The target is an antibiotic biosynthesis monooxygenase from Bacillales, possibly one domain of a longer protein. The binder is a nanobody, a single antibody domain that reaches its target mainly through three loops, CDR1, CDR2 and CDR3.

Target sequence: MHIIHAHIHVKEEKRDAFLEEVKPLITGSQAEEGNITYRLYEDTEAPNQFVMLEEWVDQKAIDIHNETEHFKNFGKKAKDYFKQAPEVKVFAVTEQ
Starting nanobody sequence: QVQLVETGGGLVQAGGSLRLSCAASGSTISTYEMGWFRQAPGKEREFVATIGGSGTFTYYADSVKGRFTISRDNGKNMVYLQMHSLKPEDTAIYYCAAALRAWWLDPDSFQYWGQGTQVTVSS

Predicted complex (target, then binder):
Amino acid sequence: MHIIHAHIHVKEEKRDAFLEEVKPLITGSQAEEGNITYRLYEDTEAPNQFVMLEEWVDQKAIDIHNETEHFKNFGKKAKDYFKQAPEVKVFAVTEQ
Amino acid sequence: QVQLVETGGGLVQAGGSLRLSCAASGSTISTYEMGWFRQAPGKEREFVATIGGSGTFTYYADSVKGRFTISRDNGKNMVYLQMHSLKPEDTAIYYCAAALRAWWLDPDSFQYWGQGTQVTVSS
């Protein structure tokens, strides 16, 4: 299993557009066969600082996800929404 | 931490071929999207090719499609760029790069970089 934390910093003036455009990404990602979890969280003490928490069965599932239309469509506009490139951490794990 | 070292650059005549190699160390690269970028004198660093962590999906800049092939060997922690039909405009320093996720094909999506290898194509 692979866990991904993608830390996203959204421009204040782009918050509403980001939250609208991220919905197809979330819904499409949750429908992928290899997806276990795909959820967006916001820091309760730092507005517009988000993490996408993702859980995938393996690396191939992640590679497939990165090629989906819902991921690519979001990516085309992501620079417009983000203050900076997302910080990404990936963990290869075994559940206890 | 990932360390990347490019090799295989050199001088070649137009129409010739080169194969660039990128050796990764410090971590296994199977979870990383890997890419090749290049920078010609006086120009910005530009996207050449990327390959997904499993090696299944590849993308190329329009200027190199059909001439360049990116590949990876995760068992050896290696990434390659096979270049054919080289043109003088391919002259640049070529960089290997790694990202856990490249949301876009610009250099700022990649966290780790090699020091580059020079490719010079004479007419």
């Amino acid at each position: 299993m692979h866990i991904i934390h993608a830390h996203i910093h959204v421009k204040e003036e782009k918050r509403d557009a980001f939250l609208e455009e991220v919905k197809p990404l979330i819904t499409g990602s949750q429908a992928e066969e290899g997806n276990i979890t795909y959820r967006l969280y916001e820091d309760t003490e730092a507005p517009n600082q988000f993490v996408m928490l993702e859980e995938w069965v393996d690396q191939k599932a992640i590679d497939i996800h990165n090629e989906t239309e819902h991921f690519k469509n979001f990516g085309k506009k992501a620079k417009d929404y983000f203050k900076q490139a997302p910080e990404v951490k990936v963990f290869a794990v075994t559940e206890q | 931490q990932v360390q990347l070292v490019e090799t295989g650059g050199g001088l070649v005549q137009a129409g010739g071929s080169l194969r660039l190699s990128c050796a990764a160390s410090g971590s296994t690269i199977s979870t990383y999207e890997m890419g090749w970028f290049r920078q010609a004198p006086g120009k910005e660093r530009e996207f050449v090719a990327t390959i997904g962590g499993s090696g299944t999906f590849t993308y190329y800049a329009d200027s190199v499609k059909g001439r360049f092939t990116i590949s990876r060997d995760n068992g050896k922690n290696m990434v390659y760029l096979q270049m054919h039909s080289l043109k003088p405009e391919d002259t640049a320093i070529y960089y290997c790069a790694a990202a856990l996720r490249a949301w876009w094909l610009d250099p700022d999506s990649f966290q780790y970089w090699g020091q580059g290898t020079q490719v010079t194509v004479s007419s």

Residues are numbered sequentially along each chain as shown, not by an antibody scheme. Everything here is computed, not measured: a model predicts each structure, and each effect comes from comparing how the model scores the interfaces.

What does the starting nanobody face? In the model, its CDR3 lies over a greasy patch of the target: Phe71 and Phe74 on a helix, Val88 and Val90 on a strand, Phe82 and Pro86 in a loop. Charged target residues surround that patch. CDR2 meets Asp63 and Glu67, while CDR3 also reaches Glu54 and Lys79. Each variant below is compared with the best design so far, the baseline, which at first is the starting nanobody.

Q: True or false: the variant with asparagine in place of Gly53 binds the target less tightly than the baseline does.

A: False; predicted binding is roughly equal, and the baseline stays. Gly53, in CDR2, gives a backbone hydrogen bond to the target's Asp63. Asparagine loses that bond but rests against Gln59 and Asp63. The new contact perhaps makes up for the lost one.

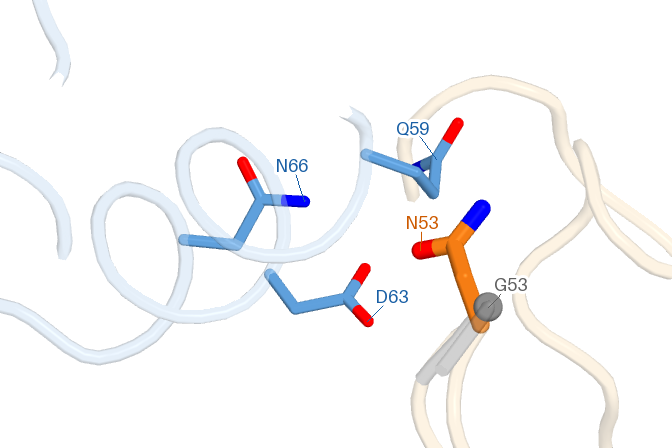
Asparagine in place of Gly53, with the old side chain gray, the new one orange, and the target's Gln59, Asp63 and Asn66 blue. The close-ups each come from a single predicted structure, whose polar contacts are dashed; the text goes by what most predictions agree on, which may be fewer bonds.

Q: Briefly: phenylalanine in place of Ser30, and binding?

A: No real effect, by prediction, so the baseline is unchanged. Ser30, in CDR1, only grazes the target's Gln59. Phenylalanine lies against it more fully, yet an aromatic ring probably gains little from a polar partner at the edge of the site.

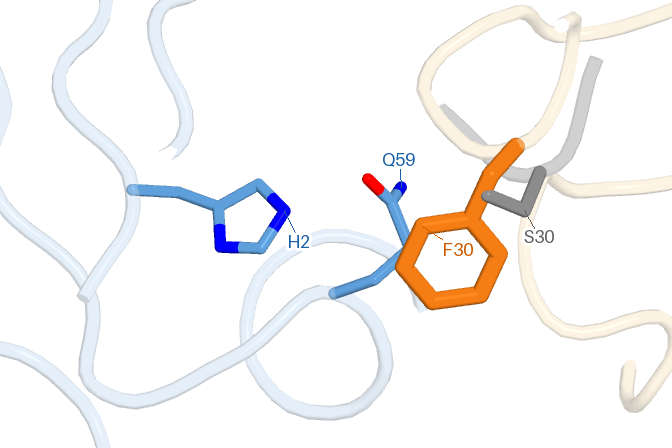
Phenylalanine in place of Ser30, near the target's His2 and Gln59.

Q: How does a triple mutation, with threonine in place of Ser54, glutamate in place of Asp106 and lysine in place of Asp108, change affinity for the target?

A: It probably lowers it, and the baseline stands. In the baseline, Ser54 hydrogen-bonds to the target's Asp63 through both backbone and side chain, Asp106 forms a salt bridge with Lys79, and Asp108 sits at the margin of Lys79 and Ala85. The model finds no reliable placement for the variant, so its new contacts can't be read. One suspicion is that a lysine at 108 brings positive charge near the target's own Lys79, but the three mutations are not separated.

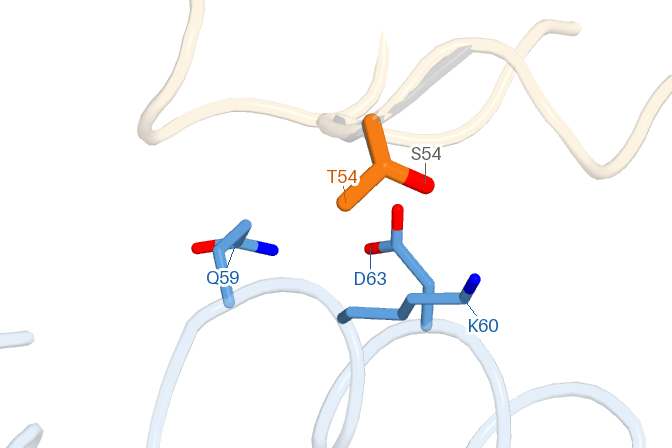
Threonine in place of Ser54, laid onto the baseline's pose, near the target's Gln59, Lys60 and Asp63.

Q: True or false: the variant with threonine in place of Ser30 binds the target less tightly than the baseline does.

A: False; the two are predicted to bind about equally, and the baseline is kept. Serine and threonine are both small and carry a hydroxyl, and each makes only slight contact with the target's Gln59. With so little changed, a level result is unsurprising.

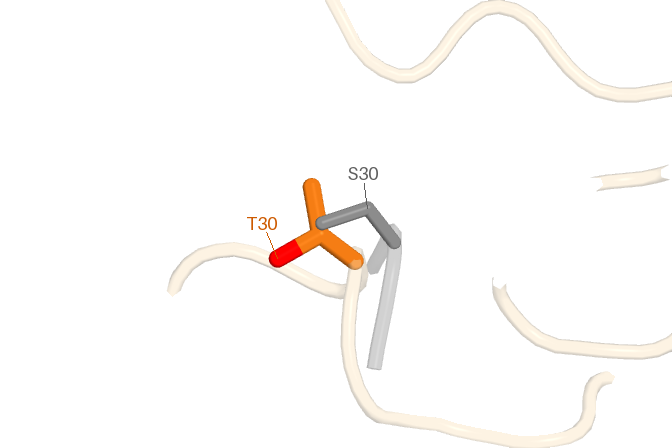
Threonine in place of Ser30, with no target residue close enough to be drawn.

Q: Briefly: glutamine in place of Arg101, and binding?

A: Improves it greatly, by prediction, and this variant becomes the new baseline. Arg101, in CDR3, has a salt bridge with the target's Glu54 and lies along Phe71 and Val88. Glutamine gives up the salt bridge, hydrogen-bonds to Asn66 instead, and keeps both greasy neighbors. Nearby, the binder's Trp103 also picks up Ala6 and Leu25. A likely reason is that a neutral side chain sits more easily than a charged one beside so much nonpolar surface.

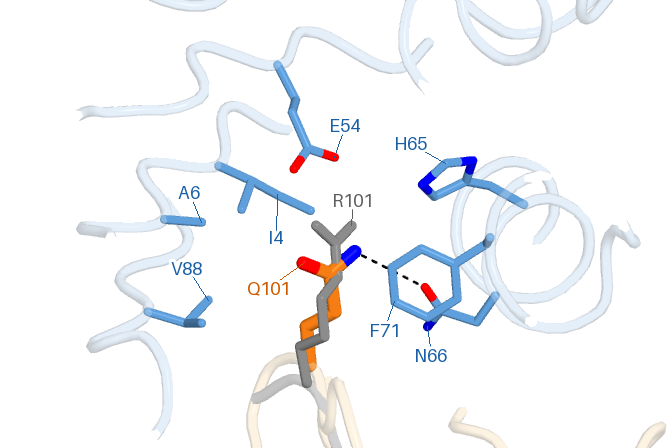
Glutamine in place of Arg101, among the target's Ile4, Ala6, Glu54, His65, Asn66, Phe71 and Val88.

Q: How does histidine in place of Ser109 change affinity for the target?

A: It probably lowers it a great deal, so the baseline holds. Ser109, late in CDR3, just brushes the target's Ala85. Histidine gains contact with Ala85 and Pro86, while the binder's Trp104 loses its contact with Gln84. That small exchange doesn't account for so large a drop; the bulk of the ring may disturb the loop around it.

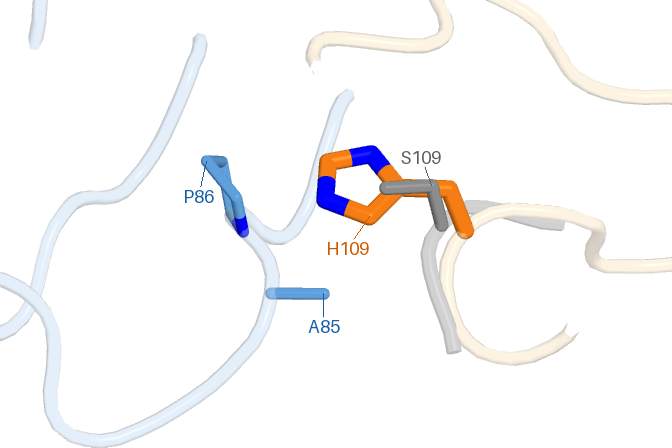
Histidine in place of Ser109, beside the target's Ala85 and Pro86.

Q: True or false: the variant with aspartate in place of Trp103 binds the target less tightly than the baseline does.

A: True; it is predicted to bind far less tightly, and the baseline remains. Trp103 is the centerpiece of CDR3, touching the target's Ala6, Leu25, Phe71, Phe74, Phe82 and Pro86. With aspartate, the model no longer settles on a trustworthy pose. A small, charged side chain can't replace a large aromatic one in a greasy pocket, which is the probable cause.

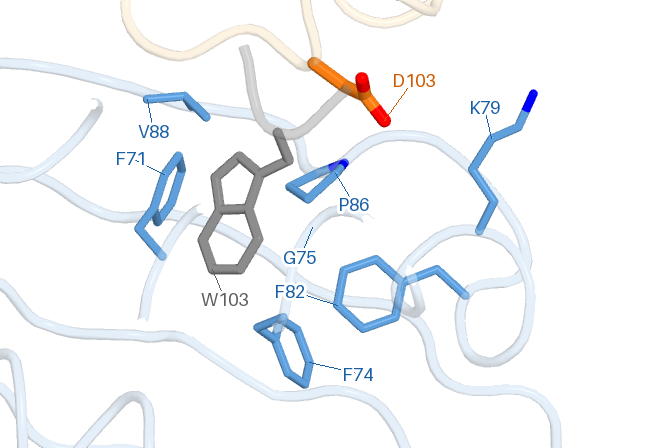
Aspartate in place of Trp103, laid onto the baseline's pose, near the target's Phe71, Phe74, Gly75, Lys79, Phe82, Pro86 and Val88.

Q: Briefly: histidine in place of Gly55, aspartate in place of Leu100 and serine in place of Asp106, all together, and binding?

A: Impairs it severely, by prediction, and nothing is carried forward. In the baseline, Gly55 hardly meets the target's Asp63, Leu100 lies on Val88, Lys89 and Val90, and Asp106 holds a salt bridge with Lys79. The variant has no dependable pose. Putting a charge where Leu100 meets two valines probably hurts, but the shares of the three mutations are unknown.

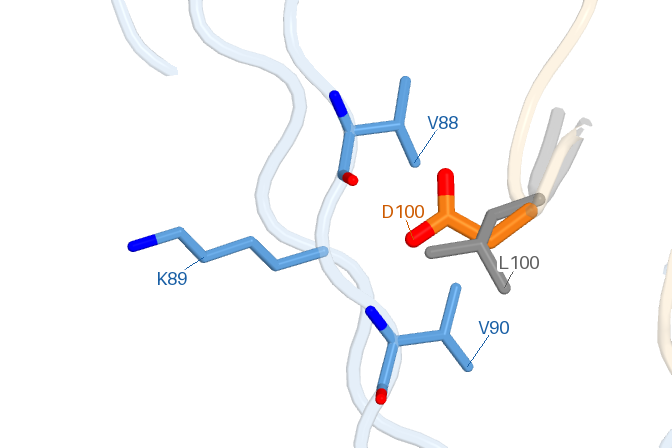
Aspartate in place of Leu100, laid onto the baseline's pose, near the target's Val88, Lys89 and Val90.

Q: How does phenylalanine in place of Gly53 change affinity for the target?

A: It probably leaves it unchanged, and so the baseline does not move. The backbone hydrogen bond to the target's Asp63 survives, and the new ring touches Gln59, Ile62 and Asp63. Meanwhile the binder's Leu100 loses its contact with Lys89. More contact is evidently not always more predicted affinity; here the new neighbors are mostly polar, which may limit what a greasy ring can gain.

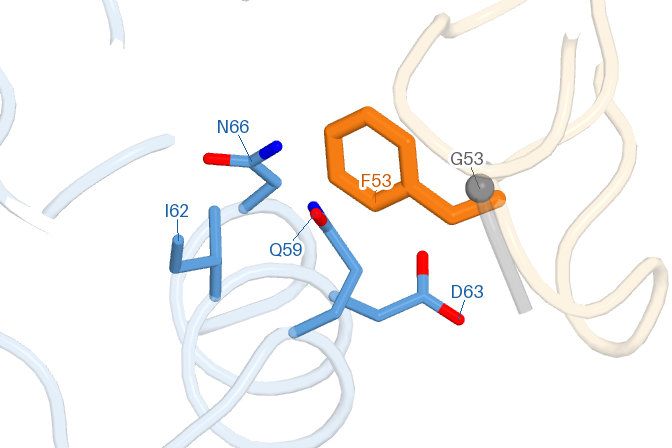
Phenylalanine in place of Gly53, near the target's Gln59, Ile62, Asp63 and Asn66.

Q: True or false: the variant with serine in place of Gly53 binds the target less tightly than the baseline does.

A: False; predicted binding is about the same, and the baseline stays. Serine trades the backbone hydrogen bond to the target's Asp63 for a hydrogen bond and close contact with Gln59. One polar interaction replaces another, which may be why the balance barely shifts.

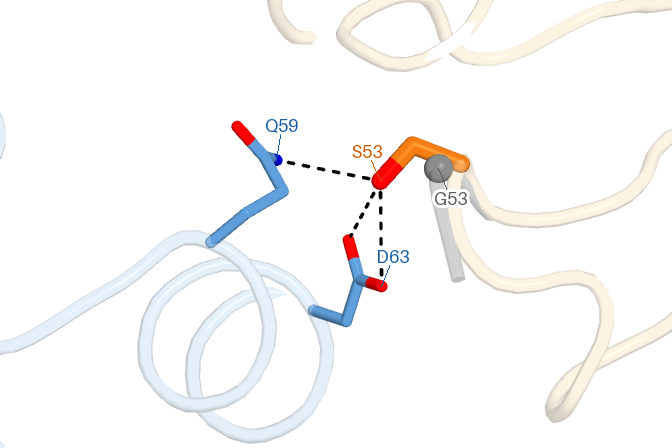
Serine in place of Gly53, near the target's Gln59 and Asp63.

Q: Briefly: threonine in place of Ser54, tyrosine in place of Trp104 and glutamate in place of Asp106, all together, and binding?

A: Improves it, by prediction, and all three mutations enter the new baseline. Thr54 keeps both hydrogen bonds to the target's Asp63 and adds contact with Gln59 and Lys60. Tyr104 touches fewer residues than the tryptophan did, but its side chain hydrogen-bonds to the backbone of Ala85. Glu106 keeps the salt bridge with Lys79. Tyrosine's ability to be both aromatic and polar may help, though the gain can't be assigned to any one of the three.

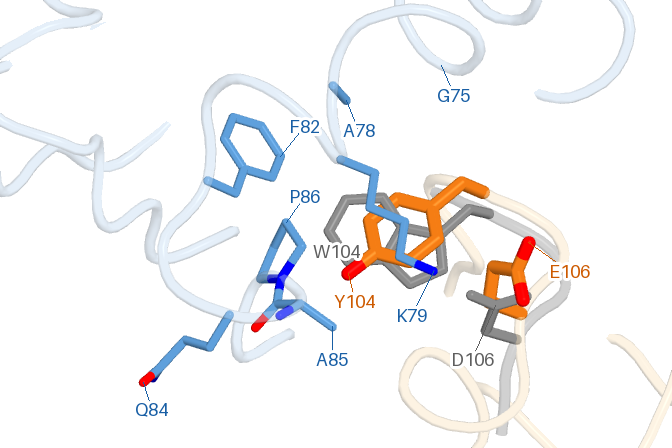
Tyrosine in place of Trp104 and glutamate in place of Asp106, near the target's Gly75, Ala78, Lys79, Phe82, Gln84, Ala85 and Pro86.

Q: How does a triple mutation, with isoleucine in place of Ser30, asparagine in place of Phe57 and arginine in place of Gln101, change affinity for the target?

A: It probably lowers it, so the baseline is retained. Ile30 still only skims the target's Gln59. Asn57 gains a hydrogen bond to the backbone of Asp63 but loses Phe57's contact with Ile64. Arg101 regains the salt bridge with Glu54 and gives up the hydrogen bond to Asn66. Elsewhere, Trp103 loses Leu25 and Tyr104 loses Ala85. The return of a charge at 101 may contribute, but the mutations came together.

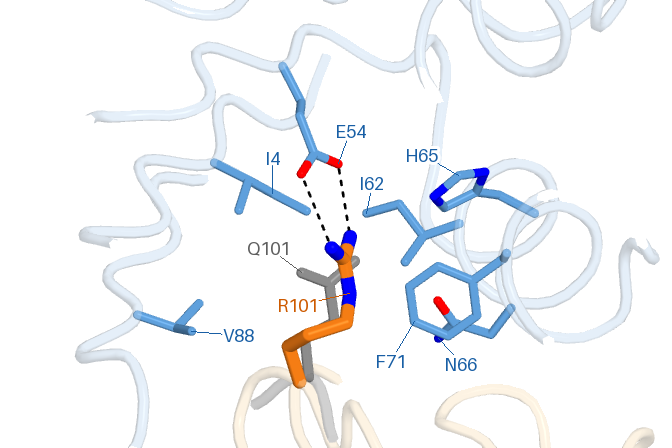
Arginine in place of Gln101, among the target's Ile4, Glu54, Ile62, His65, Asn66, Phe71 and Val88.

Q: True or false: the variant with leucine in place of Thr31, proline in place of Gly55 and serine in place of Asp108 binds the target less tightly than the baseline does.

A: True; it is predicted to bind less tightly, and the baseline stands. Leu31 gains contact with the target's Gln59, and Pro55 with Ile64. Against that, Gly53 loses its backbone hydrogen bond to Asp63, Thr54 loses Gln59 and Lys60, and Ser108 has less contact with Ala85 than Asp108 had. Proline's rigidity may unsettle CDR2, though no single mutation can be blamed.

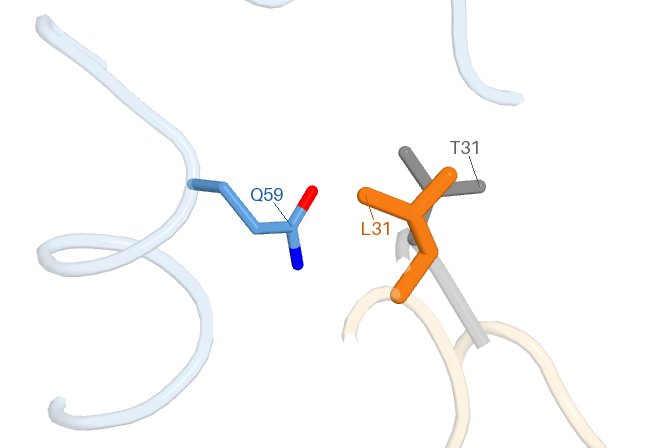
Leucine in place of Thr31, near the target's Gln59.

Q: Briefly: serine in place of Thr54, leucine in place of Glu106 and glycine in place of Asp108, all together, and binding?

A: Impairs it badly, by prediction, and the baseline is kept. What is at stake is Thr54's hold on the target's Asp63, Glu106's salt bridge with Lys79, and Asp108's contact with Ala85. The variant's pose is too uncertain to show what remains. Leucine can't form a salt bridge with Lys79, a plausible part of the loss, but the mutations are not tested apart here.

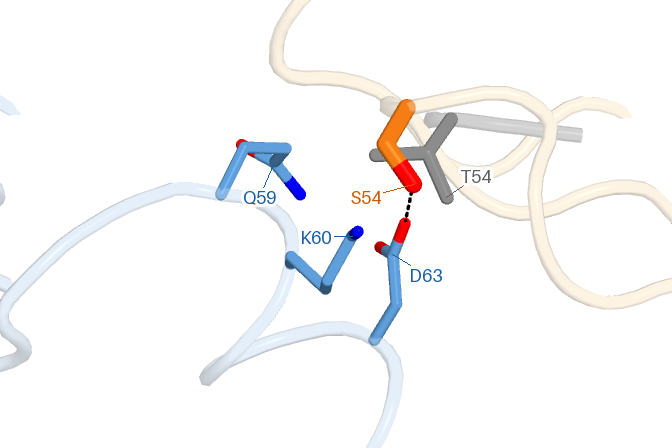
Serine in place of Thr54, near the target's Gln59, Lys60 and Asp63.

Q: How does histidine in place of Tyr59 change affinity for the target?

A: It probably raises it, and this variant becomes the new baseline. In the current pose, Tyr59, in CDR2, has little more than a passing contact with the target's Lys72. Histidine hydrogen-bonds to Glu67 and rests against it, and the binder's Leu100 regains Lys89. A polar ring that can carry positive charge plausibly suits an acidic partner.

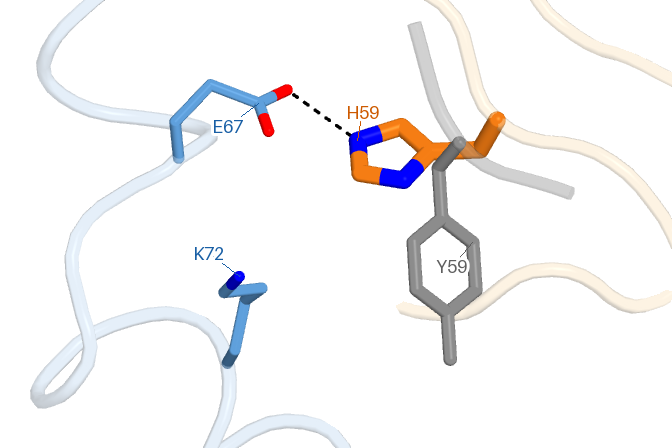
Histidine in place of Tyr59, near the target's Glu67 and Lys72.

Q: True or false: the variant with leucine in place of Ile29 binds the target less tightly than the baseline does.

A: False; binding is predicted to be roughly equal, and the baseline does not change. Neither side chain at this CDR1 position has a steady contact with the target, and the two are alike in size and greasiness, so little difference would be expected.

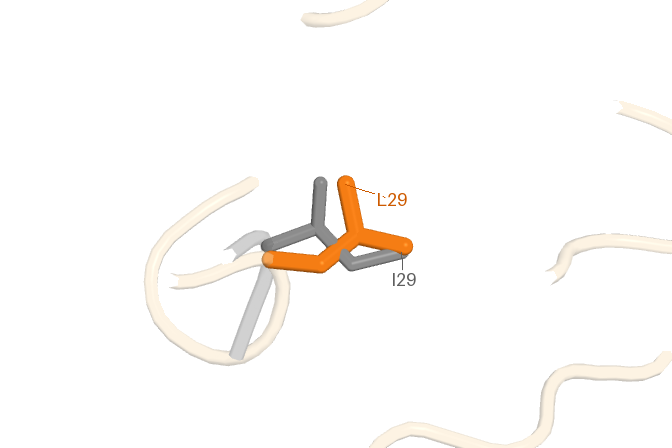
Leucine in place of Ile29, with no target residue close enough to be drawn.

Q: Briefly: histidine in place of Tyr104, and binding?

A: Impairs it strongly, by prediction, and the baseline remains. Tyr104 lies against the target's Ala78, Lys79 and Ala85 and hydrogen-bonds to the backbone of Ala85. Histidine is left with faint contact to Gly75 and Lys79. The binder's Trp103 also loses Ala6 and Phe82, and Asp108 loses Ala85, while Thr31 gains Val90. The smaller ring probably can't fill tyrosine's place.

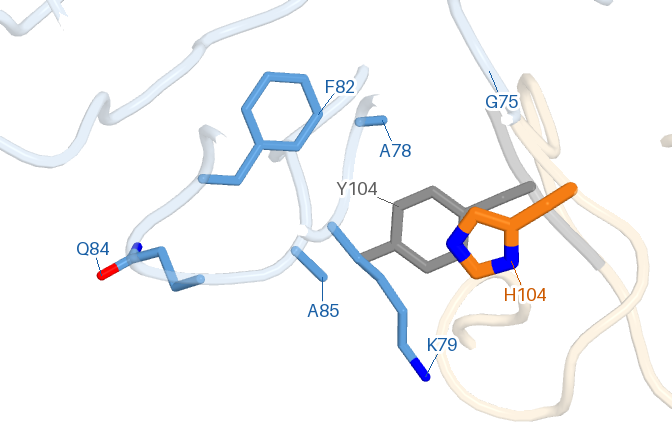
Histidine in place of Tyr104, near the target's Gly75, Ala78, Lys79, Phe82, Gln84 and Ala85.

Q: How does aspartate in place of Glu106 change affinity for the target?

A: It probably leaves it unchanged, so Glu106 stays in the baseline. Aspartate is shorter and has less contact with the target's Lys79, but it keeps the salt bridge. The negative charge seems to matter more than the length of the side chain that carries it.

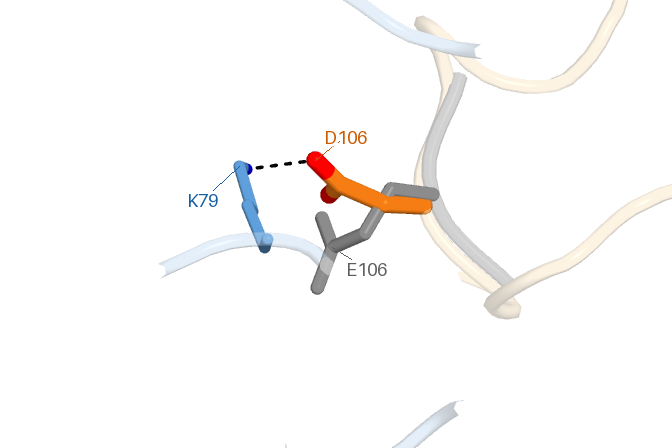
Aspartate in place of Glu106, near the target's Lys79.

The best design overall is therefore the variant with histidine at 59, which also carries Thr54, Gln101, Tyr104 and Glu106. It is predicted to bind far more tightly than the starting nanobody, with a confidently modelled interface.

Best nanobody sequence: QVQLVETGGGLVQAGGSLRLSCAASGSTISTYEMGWFRQAPGKEREFVATIGGTGTFTHYADSVKGRFTISRDNGKNMVYLQMHSLKPEDTAIYYCAAALQAWYLEPDSFQYWGQGTQVTVSS

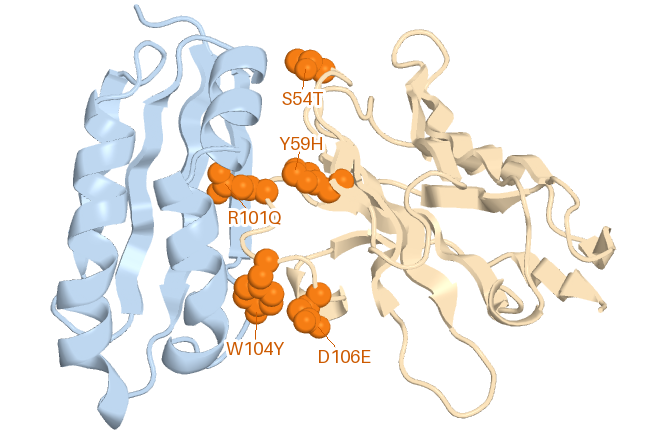
The whole complex of the best design, target pale blue and binder pale orange, with the side chains that differ from the start as orange spheres.

So what does this target want from a binder? The predictions favor a large aromatic residue at the heart of CDR3: Trp103, set among the target's Ala6, Ile8, Leu25, Phe71, Phe74, Phe82 and Pro86, where aspartate fails badly. Beside it, they favor a neutral polar residue at 101, since glutamine alone far outdoes arginine despite losing a salt bridge. At 104 they favor tyrosine clearly over histidine; its edge over tryptophan is less certain, because that swap came with two others. Leu100 suits the target's Val88 and Val90, though its replacement was tried only in company.

Around this core, the predictions favor matching the target's charges and polar groups. An acid at 106 answers Lys79, and either length serves. Histidine at 59 answers Glu67 better than tyrosine does. A small hydroxyl residue at 54 holds Asp63, with threonine's advantage over serine unproven.

What should be avoided? Chiefly, a charge in the greasy center and a bulky histidine at 109. Changes at 55, 57 and 108 appear only in groups that weaken predicted binding, so caution there is sensible but not settled. Positions 29, 30 and 53 tolerate the single changes tried, and offer little to gain from them.